# Redesigning a minibinder against a DUF934 domain-containing protein

The target is a DUF934 domain-containing protein from Alphaproteobacteria, possibly one domain of a longer chain. The surface covered by the binder joins three regions: helices carrying Y86, R90, D111, L114, F115 and R118; an exposed strand, L142 to Y146; and a patch formed by P154, V156, W157, R160 and R161. It is rich in arginine, with aromatic and aliphatic side chains between the charges. The structures and the judgments of binding alike were computed; nothing here was measured in the laboratory.

Target sequence: MALIKNGTQVSDQWLVAADDTPVQADIPTIVSYKRFLAERETLVRSRAELGVKLVPGDDVSAIAADLPRLQVVALDFPKFTDGRSYSAARLLRQRYGFQGEVRATGDVLRDQYLFMKRAGFDAFQVKDGAEAQGWIEAMGELSHYYQPAADGTPAVWAQRRAIAAAE

The starting design is an 82-residue minibinder with four strands and a helix, and it served as the first incumbent.

Starting binder sequence: RRVRRVDMLAFLDEGAREFVEIDLTGLSLEEIIRVVRRIAEEPVVRISIMVEFEDGIIHVSRGRPTPEEVEELIRFLERVLR

Modelled complex:
Amino acid sequence: MALIKNGTQVSDQWLVAADDTPVQADIPTIVSYKRFLAERETLVRSRAELGVKLVPGDDVSAIAADLPRLQVVALDFPKFTDGRSYSAARLLRQRYGFQGEVRATGDVLRDQYLFMKRAGFDAFQVKDGAEAQGWIEAMGELSHYYQPAADGTPAVWAQRRAIAAAE
Amino acid sequence: RRVRRVDMLAFLDEGAREFVEIDLTGLSLEEIIRVVRRIAEEPVVRISIMVEFEDGIIHVSRGRPTPEEVEELIRFLERVLR
Repeated sequence: MALIKNGTQVSDQWLVAADDTPVQADIPTIVSYKRFLAERETLVRSRAELGVKLVPGDDVSAIAADLPRLQVVALDFPKFTDGRSYSAARLLRQRYGFQGEVRATGDVLRDQYLFMKRAGFDAFQVKDGAEAQGWIEAMGELSHYYQPAADGTPAVWAQRRAIAAAE
Repeated sequence: RRVRRVDMLAFLDEGAREFVEIDLTGLSLEEIIRVVRRIAEEPVVRISIMVEFEDGIIHVSRGRPTPEEVEELIRFLERVLR
């Protein structure tokens, strides 16, 4: 897996711990939502940099008081079309003011980058190799604006048709 | 439910590097449907729509939608935005 932040692939120093894996002070560790709630008092007192991974259906409000202690909240996408993790990211940023890393994991599609960025995601865990490179290229994205009151073809498609006809 | 924002992305390439961004916020349902049908007449690689409410976000996306899939997308918008 590759981690993409700020338009570049970065080294991922975070361990995603199985529920029975001890948290060690010198290893930045992401634990499951369920484990975090069960072991909250011990985990927040640990010296480790700490993150929590949520899946759709997990209640962001349940960890809101702990957010100042957390460095990462990872939000899972079981399918790239699932909108629930966008809602979780928005709550983290806008309602709870979380300033740490909001990480997209699971079925993460580069087509959704702009929507994810707007919802508050700033890190993307994707397949390494060609897919990670494609993500970096997509982050240099070119948007075209379309004004809905206009009746014509958006200019970019009219231009593409004209180019195709000349070839 | 109170709609905060409605955004549409229509992708031009398989790499998701180039797209048309359409801000549908504040349009009537009829106007939104007209825009979706108009954009779907173009050679789009993918149409993605995000509807933001005060209390949540709904997302729908279709790759190279067929006319039938466009009508399914419209029916979904009718249910969500009505």

## 1. L12K and F19A

This variant combined L12K, in a loop, with F19A, on strand 2, and its predicted affinity fell sharply. In the incumbent, L12 lay against the target's V156, W157 and R160, while F19 covered the target's L114. The variant's modelled pose was too uncertain to show replacement contacts. A likely reason is that lysine brought positive charge towards R160 while alanine gave up most of the phenylalanine's bulk, though the two effects cannot be separated. The incumbent stayed.

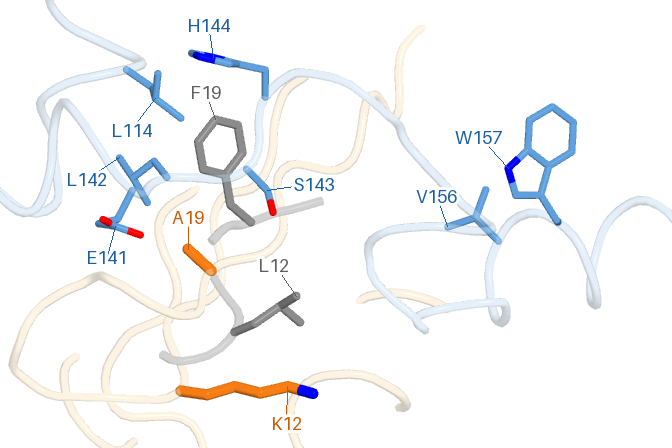
Close-up of L12K and F19A, with old side chains gray, new ones orange, and target residues including L114, V156 and W157 blue. In every panel, a dashed line is a polar contact in that particular model; the description keeps to bonds found in a majority of the models.

## 2. D23A

The mutation D23A, on strand 2, left predicted binding essentially unchanged. D23 had no lasting contact with the target. A23 touched the target's Y145 and paired backbone to backbone with Y146, and the binder's E21 also reached Y145. These modest gains brought no predicted advantage, perhaps because the original side chain had contributed little. The incumbent was kept.

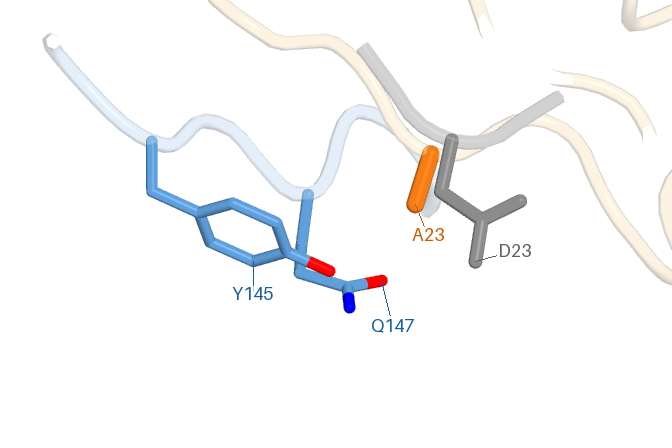
Close-up of D23A with target residues Y145 and Q147.

## 3. R4G and E21R

With R4G on strand 1 and E21R on strand 2, predicted affinity barely moved. R4 had sat near the target's R90, a like charge, and hydrogen-bonded to Q94; G4 made no steady contact. E21 had formed a salt bridge with the target's R118, whereas R21 paired through its backbone with H144 and touched Y145. The binder's E52 now formed a salt bridge with R118, which may have offset the lost one. The incumbent remained in place.

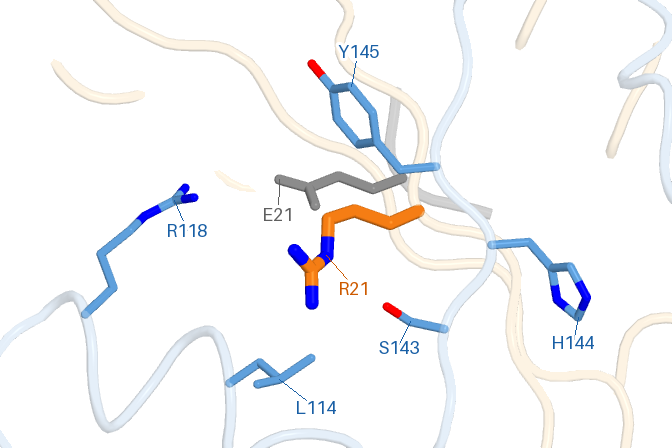
Close-up of E21R with target residues L114, R118, S143, H144 and Y145.

## 4. F11K and I49V

F11K on strand 1, made together with I49V on strand 3, gave a variant predicted to bind about as well as the incumbent. F11 had rested on the target's D111. K11 kept that contact and added a salt bridge, but also came near the like-charged R110, so attraction and repulsion may have roughly cancelled. Nearby, the binder's A16 lost its contacts with R110 and D111. Residue 49 only grazed F115 before and after. Neither mutation was carried forward.

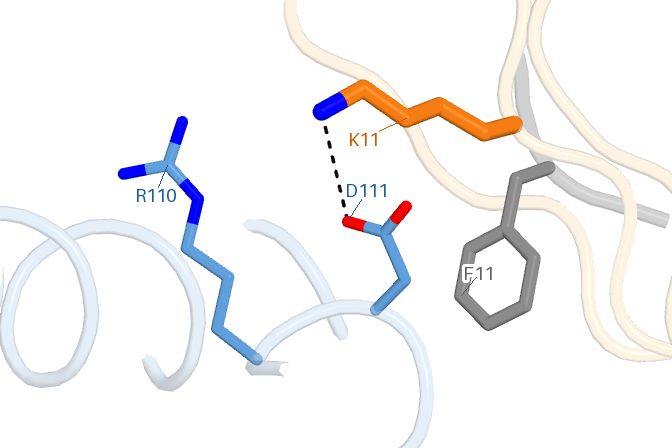
Close-up of F11K with target residues R110 and D111.

## 5. F19I and I22L

F19I and I22L, both on strand 2, were together predicted to diminish binding severely. F19 had covered the target's L114, and I22 had brushed P148. No reliable pose emerged for the variant, so its new contacts are unknown. Isoleucine is still greasy but smaller than phenylalanine and lacks its ring, which may have weakened the cover over L114. I22L could also have contributed. The incumbent stood.

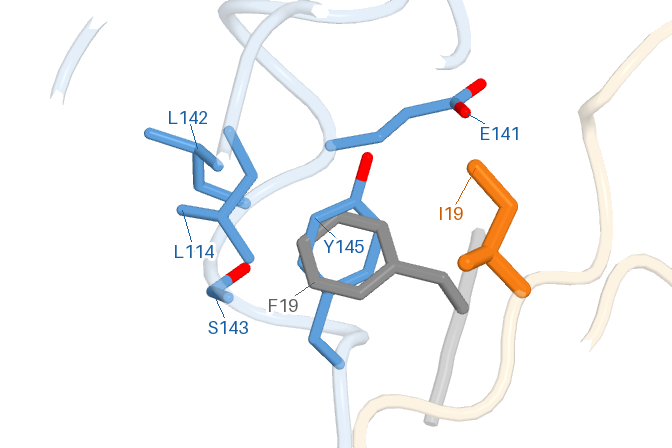
Close-up of F19I with target residues L114, E141, L142, S143 and Y145.

## 6. L27M and E52L

Pairing L27M, in a loop, with E52L, on strand 3, was predicted to boost binding, and this variant became the new incumbent. Residue 27 had no steady contact either way. E52 had formed a salt bridge with the target's R90; L52 lay against the same arginine without that charge pairing. The binder's M50 gained R118 but lost Y86, and I57 gained A119. Leucine can pack on the nonpolar part of an arginine side chain, but the contacts do not explain why that should beat a salt bridge, nor do they isolate either mutation.

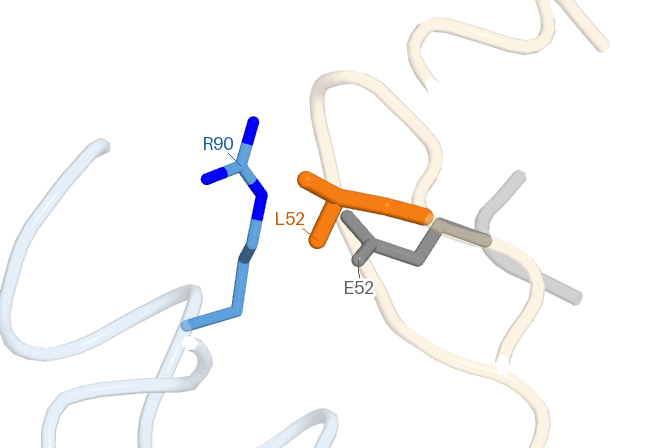
Close-up of E52L with target residue R90.

## 7. D7P and E21P

Two prolines, D7P on strand 1 and E21P on strand 2, brought a steep drop in predicted affinity. Both original residues had formed salt bridges with the target's R118, and D7 also touched F115. The model offered no dependable view of the replacements. Proline removes the negative charge and fits poorly within strands, so either position could have done the damage. The incumbent from trial 6 was retained.

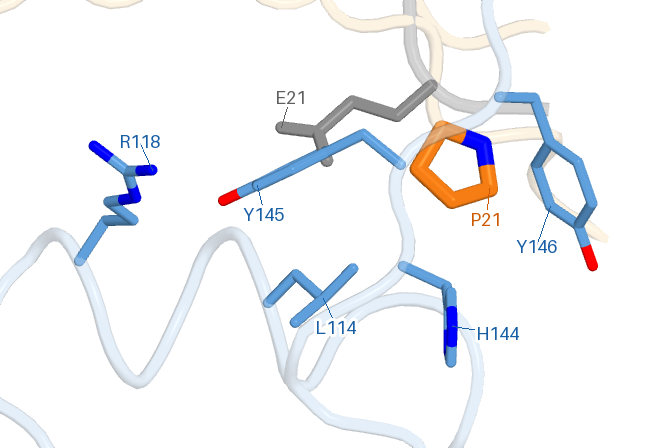
Close-up of E21P with target residues L114, R118, H144, Y145 and Y146.

## 8. R4E and E21K

R4E on strand 1 and E21K on strand 2 swapped charges in opposite directions, and the variant was predicted to bind far more weakly. R4 had only grazed the target's R90, but E21 had held a salt bridge with R118. The new pose could not be trusted. Lysine would place like charge near R118, a plausible cause; E21R had been tolerated earlier, but in a background where E52 could engage that arginine. The incumbent did not change.

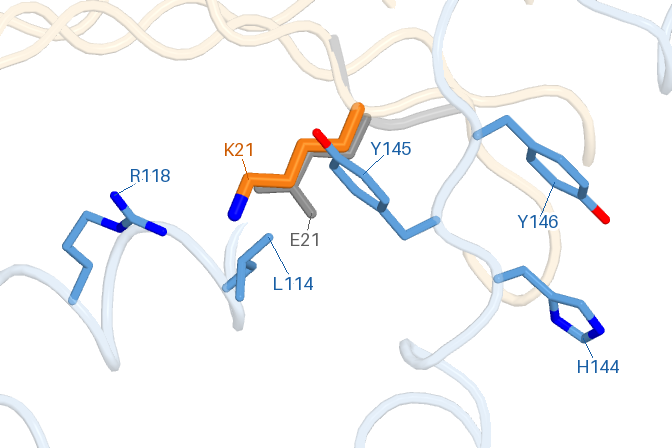
Close-up of E21K with target residues L114, R118, H144, Y145 and Y146.

## 9. M50A and S61D

Combining M50A on strand 3 with S61D on strand 4 caused a large predicted loss of affinity. M50 had packed against the target's F115 and R118, while S61 had only skimmed T81. The variant's contacts could not be read with confidence. Alanine's much smaller side chain probably left F115 less well covered, although S61D was not tested separately. The incumbent carried on.

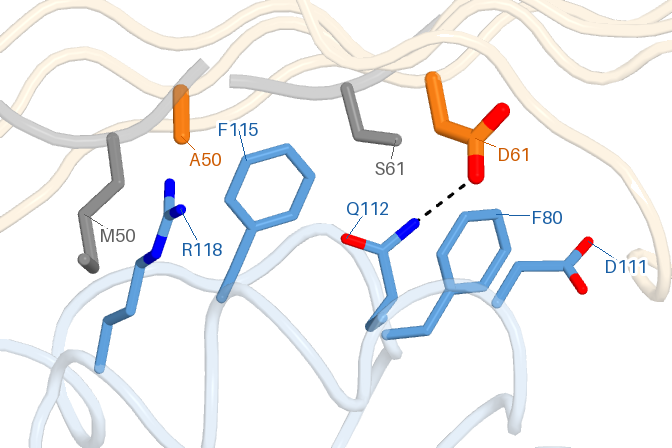
Close-up of M50A and S61D with target residues F80, D111, Q112, F115 and R118.

## 10. D7S and F53L

This variant joined D7S on strand 1 to F53L in a loop, and predicted binding was greatly diminished. D7 had contacted the target's F115 and formed a salt bridge with R118. F53 had used its backbone, not its ring, to hydrogen-bond to R90. The modelled complex was too uncertain to say what followed. Serine's lack of negative charge is the simplest suspect, but F53L may have mattered too. The incumbent held.

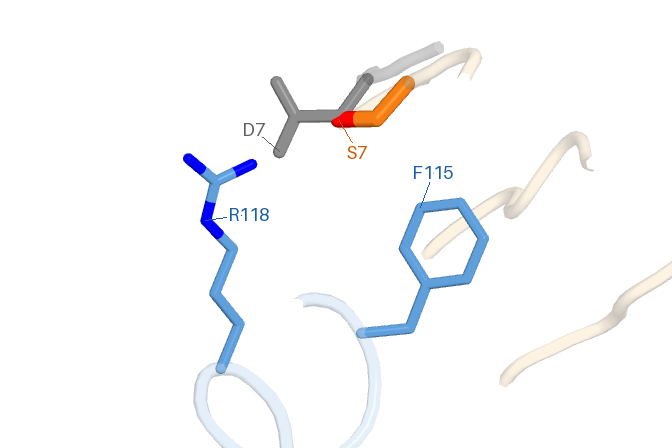
Close-up of D7S with target residues F115 and R118.

## 11. D7Q and R46D

D7Q on strand 1 and R46D on strand 3 together sent predicted affinity down heavily. D7 had its salt bridge with the target's R118; R46 had one with D111 and also lay against F80. No trustworthy new contacts were available. Glutamine is neutral, and aspartate at 46 would meet the like-charged D111, so both changes plausibly worked against the local charges. Neither was adopted.

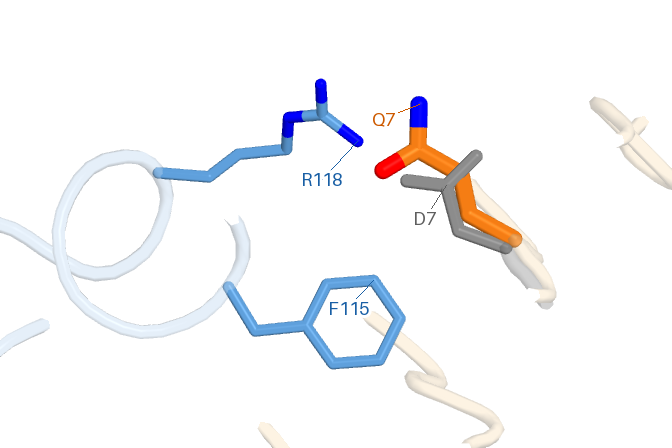
Close-up of D7Q, laid onto the earlier design's pose, with target residues F115 and R118.

## 12. R4K and A16G

R4K on strand 1, tried with A16G in a loop, was predicted to weaken binding severely. R4 had just brushed the target's R90, and lysine preserves its charge. A16 had packed against R110 and D111. The variant's pose was unreliable. Glycine removes alanine's side chain and adds flexibility, which may have unsettled the loop, but the pair leaves the cause open. The incumbent was unchanged.

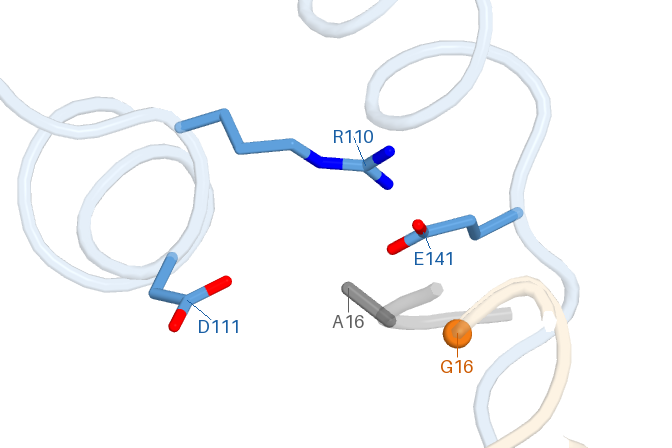
Close-up of A16G with target residues R110, D111 and E141.

## 13. F19D and S48M

F19D on strand 2 and S48M on strand 3 made a variant with far lower predicted affinity. F19 had covered the target's L114 and S143, and S48 had touched F115. What replaced those contacts could not be resolved. Aspartate is small and charged, a poor substitute for phenylalanine beside L114, while the larger methionine might have crowded F115. The incumbent stayed as it was.

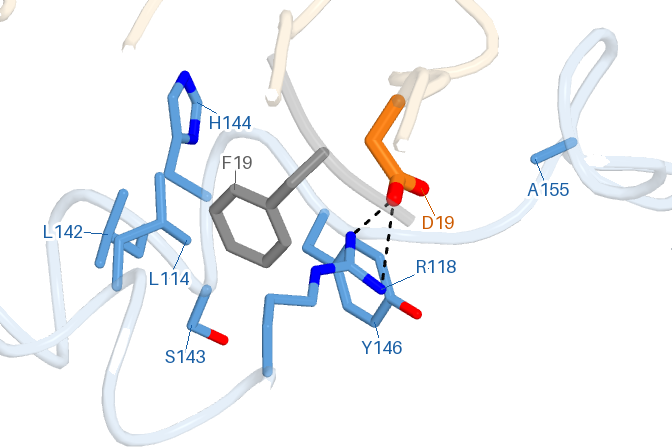
Close-up of F19D with target residues including L114, R118, L142, S143 and H144.

## 14. A16Y and E42K

With A16Y and E42K, both in loops, predicted binding dropped dramatically. A16 had fitted against the target's R110 and D111; E42 had touched W157 and formed a salt bridge with R161. The model gave no firm placement for the new residues. Tyrosine may be too bulky at 16, and lysine at 42 would put like charge near R161. The two were not separated, and the incumbent remained.

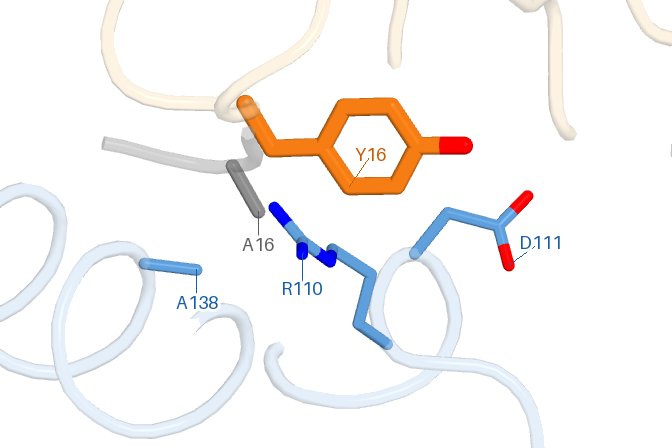
Close-up of A16Y with target residues R110, D111 and A138.

## 15. G56E

The single mutation G56E, in a loop, was predicted to boost binding greatly, and the variant became the incumbent. G56 had sat at the edge of the target's S87 and R90, and E56 made the same light contacts. Elsewhere, the binder's L52 gained contact with R118. The negative charge may be favorable near R90, but no salt bridge was seen, so the contacts only partly account for so large a gain.

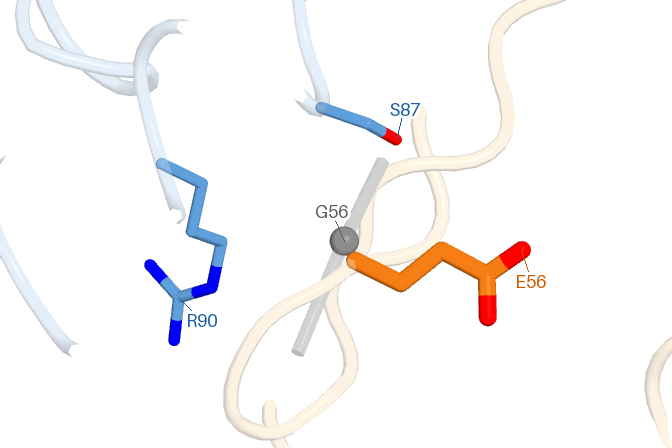
Close-up of G56E with target residues S87 and R90.

## 16. R38Y and I39Q

R38Y and I39Q, neighbors on helix 1, together produced a much lower predicted affinity. R38 had hydrogen-bonded to the target's T153 and touched G152; Y38 moved onto P154 and W157. I39 had packed on both P154 and W157, but Q39 kept only W157. Hydrogen bonds from the binder's S48 and H59 to Q112 also disappeared. Polar glutamine is probably a poorer match for this greasy patch. The G56E variant stayed the incumbent.

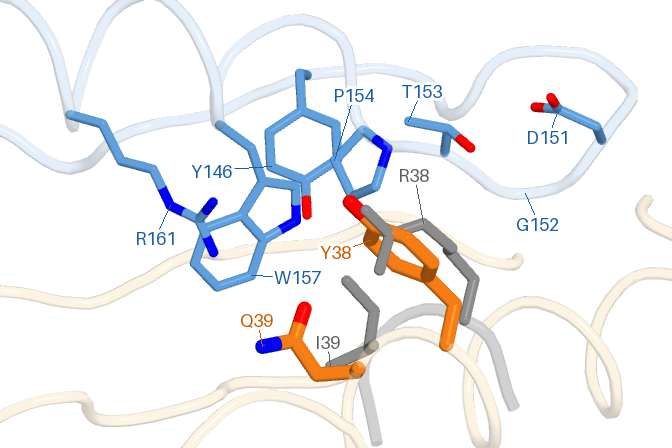
Close-up of R38Y and I39Q with target residues including T153, P154, W157 and R161.

## 17. F19K and H59Y

F19K on strand 2 and H59Y on strand 4 were jointly predicted to raise affinity, and the variant took over as incumbent. F19 had covered the target's L114 and S143; K19 kept S143 and paired through its backbone with L142 and H144. H59 had packed on Y86 and F115 and hydrogen-bonded to Q112; Y59 gave up that bond but kept both aromatic contacts and added G83. Tyrosine's larger ring plausibly suits this aromatic pocket. The share due to lysine is unknown.

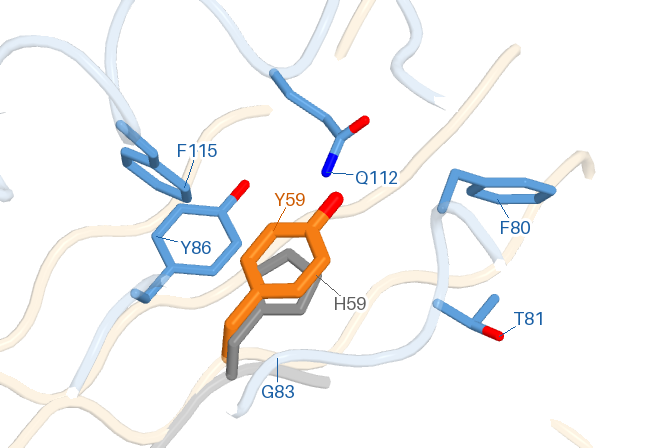
Close-up of H59Y with target residues F80, T81, G83, Y86, Q112 and F115.

## 18. E18I

E18I, a lone mutation on strand 2, was predicted to cut binding drastically. E18 had hydrogen-bonded to the target's H144 and formed a salt bridge with R160. The variant's pose was too doubtful to reveal new contacts. Isoleucine can make neither interaction, which fits the loss. The mutation was not carried forward.

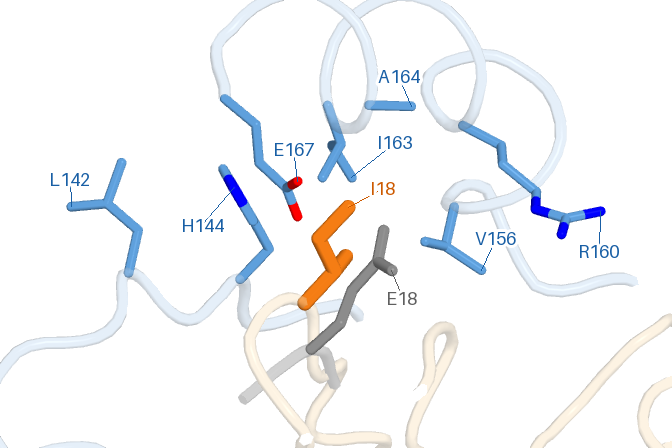
Close-up of E18I with target residues including L142, H144, V156 and R160.

## The final design

The best design was the F19K and H59Y variant, which also carried L27M, E52L and G56E. Its predicted binding was far stronger than that of the starting design.

Final binder sequence: RRVRRVDMLAFLDEGAREKVEIDLTGMSLEEIIRVVRRIAEEPVVRISIMVLFEDEIIYVSRGRPTPEEVEELIRFLERVLR

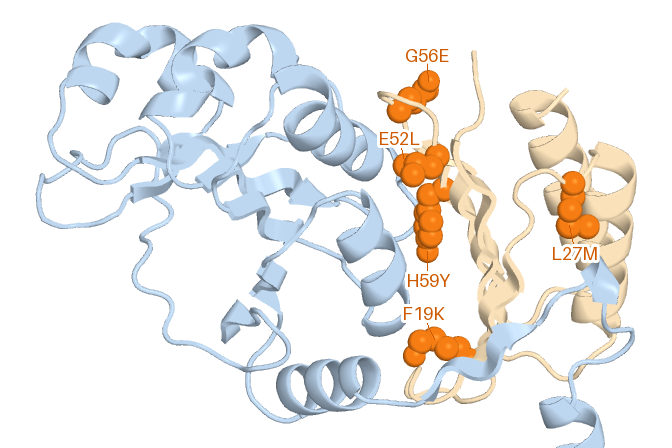
The whole final complex, with the target pale blue, the binder pale orange, and side chains that differ from the start shown as orange spheres.

## What this target wants from a binder

The predictions favor acidic side chains facing the target's arginines. E18, opposite R160, has the clearest support, because its loss was tested alone. D7, opposite R118, failed as proline, serine and glutamine, though always alongside another mutation. E21 also faces R118; proline and lysine failed there in pairs, yet arginine was tolerated in one early pair, so its need for acid seems to depend on context. E42 pairs with R161, and E56 near R90 brought a large predicted gain by itself. Where the target instead offers D111, the positive R46 is the better match.

Between these charges, the interface favors nonpolar bulk: L12 and I39 around W157, M50 on F115, and an aromatic residue at 59 against Y86 and F115. Leucine at 52 works beside R90, although its gain came with L27M. Position 16 seems to want something as small as alanine, since glycine and tyrosine both failed in pairs. At 19, lysine is the best choice seen, but its benefit was never isolated; alanine, isoleucine and aspartate all fared badly in combination.

The things to avoid are like charges facing each other, prolines in the contacting strands, and polar replacements on the W157 patch. Positions 11 and 23 appear more forgiving, and changes there offered no predicted gain.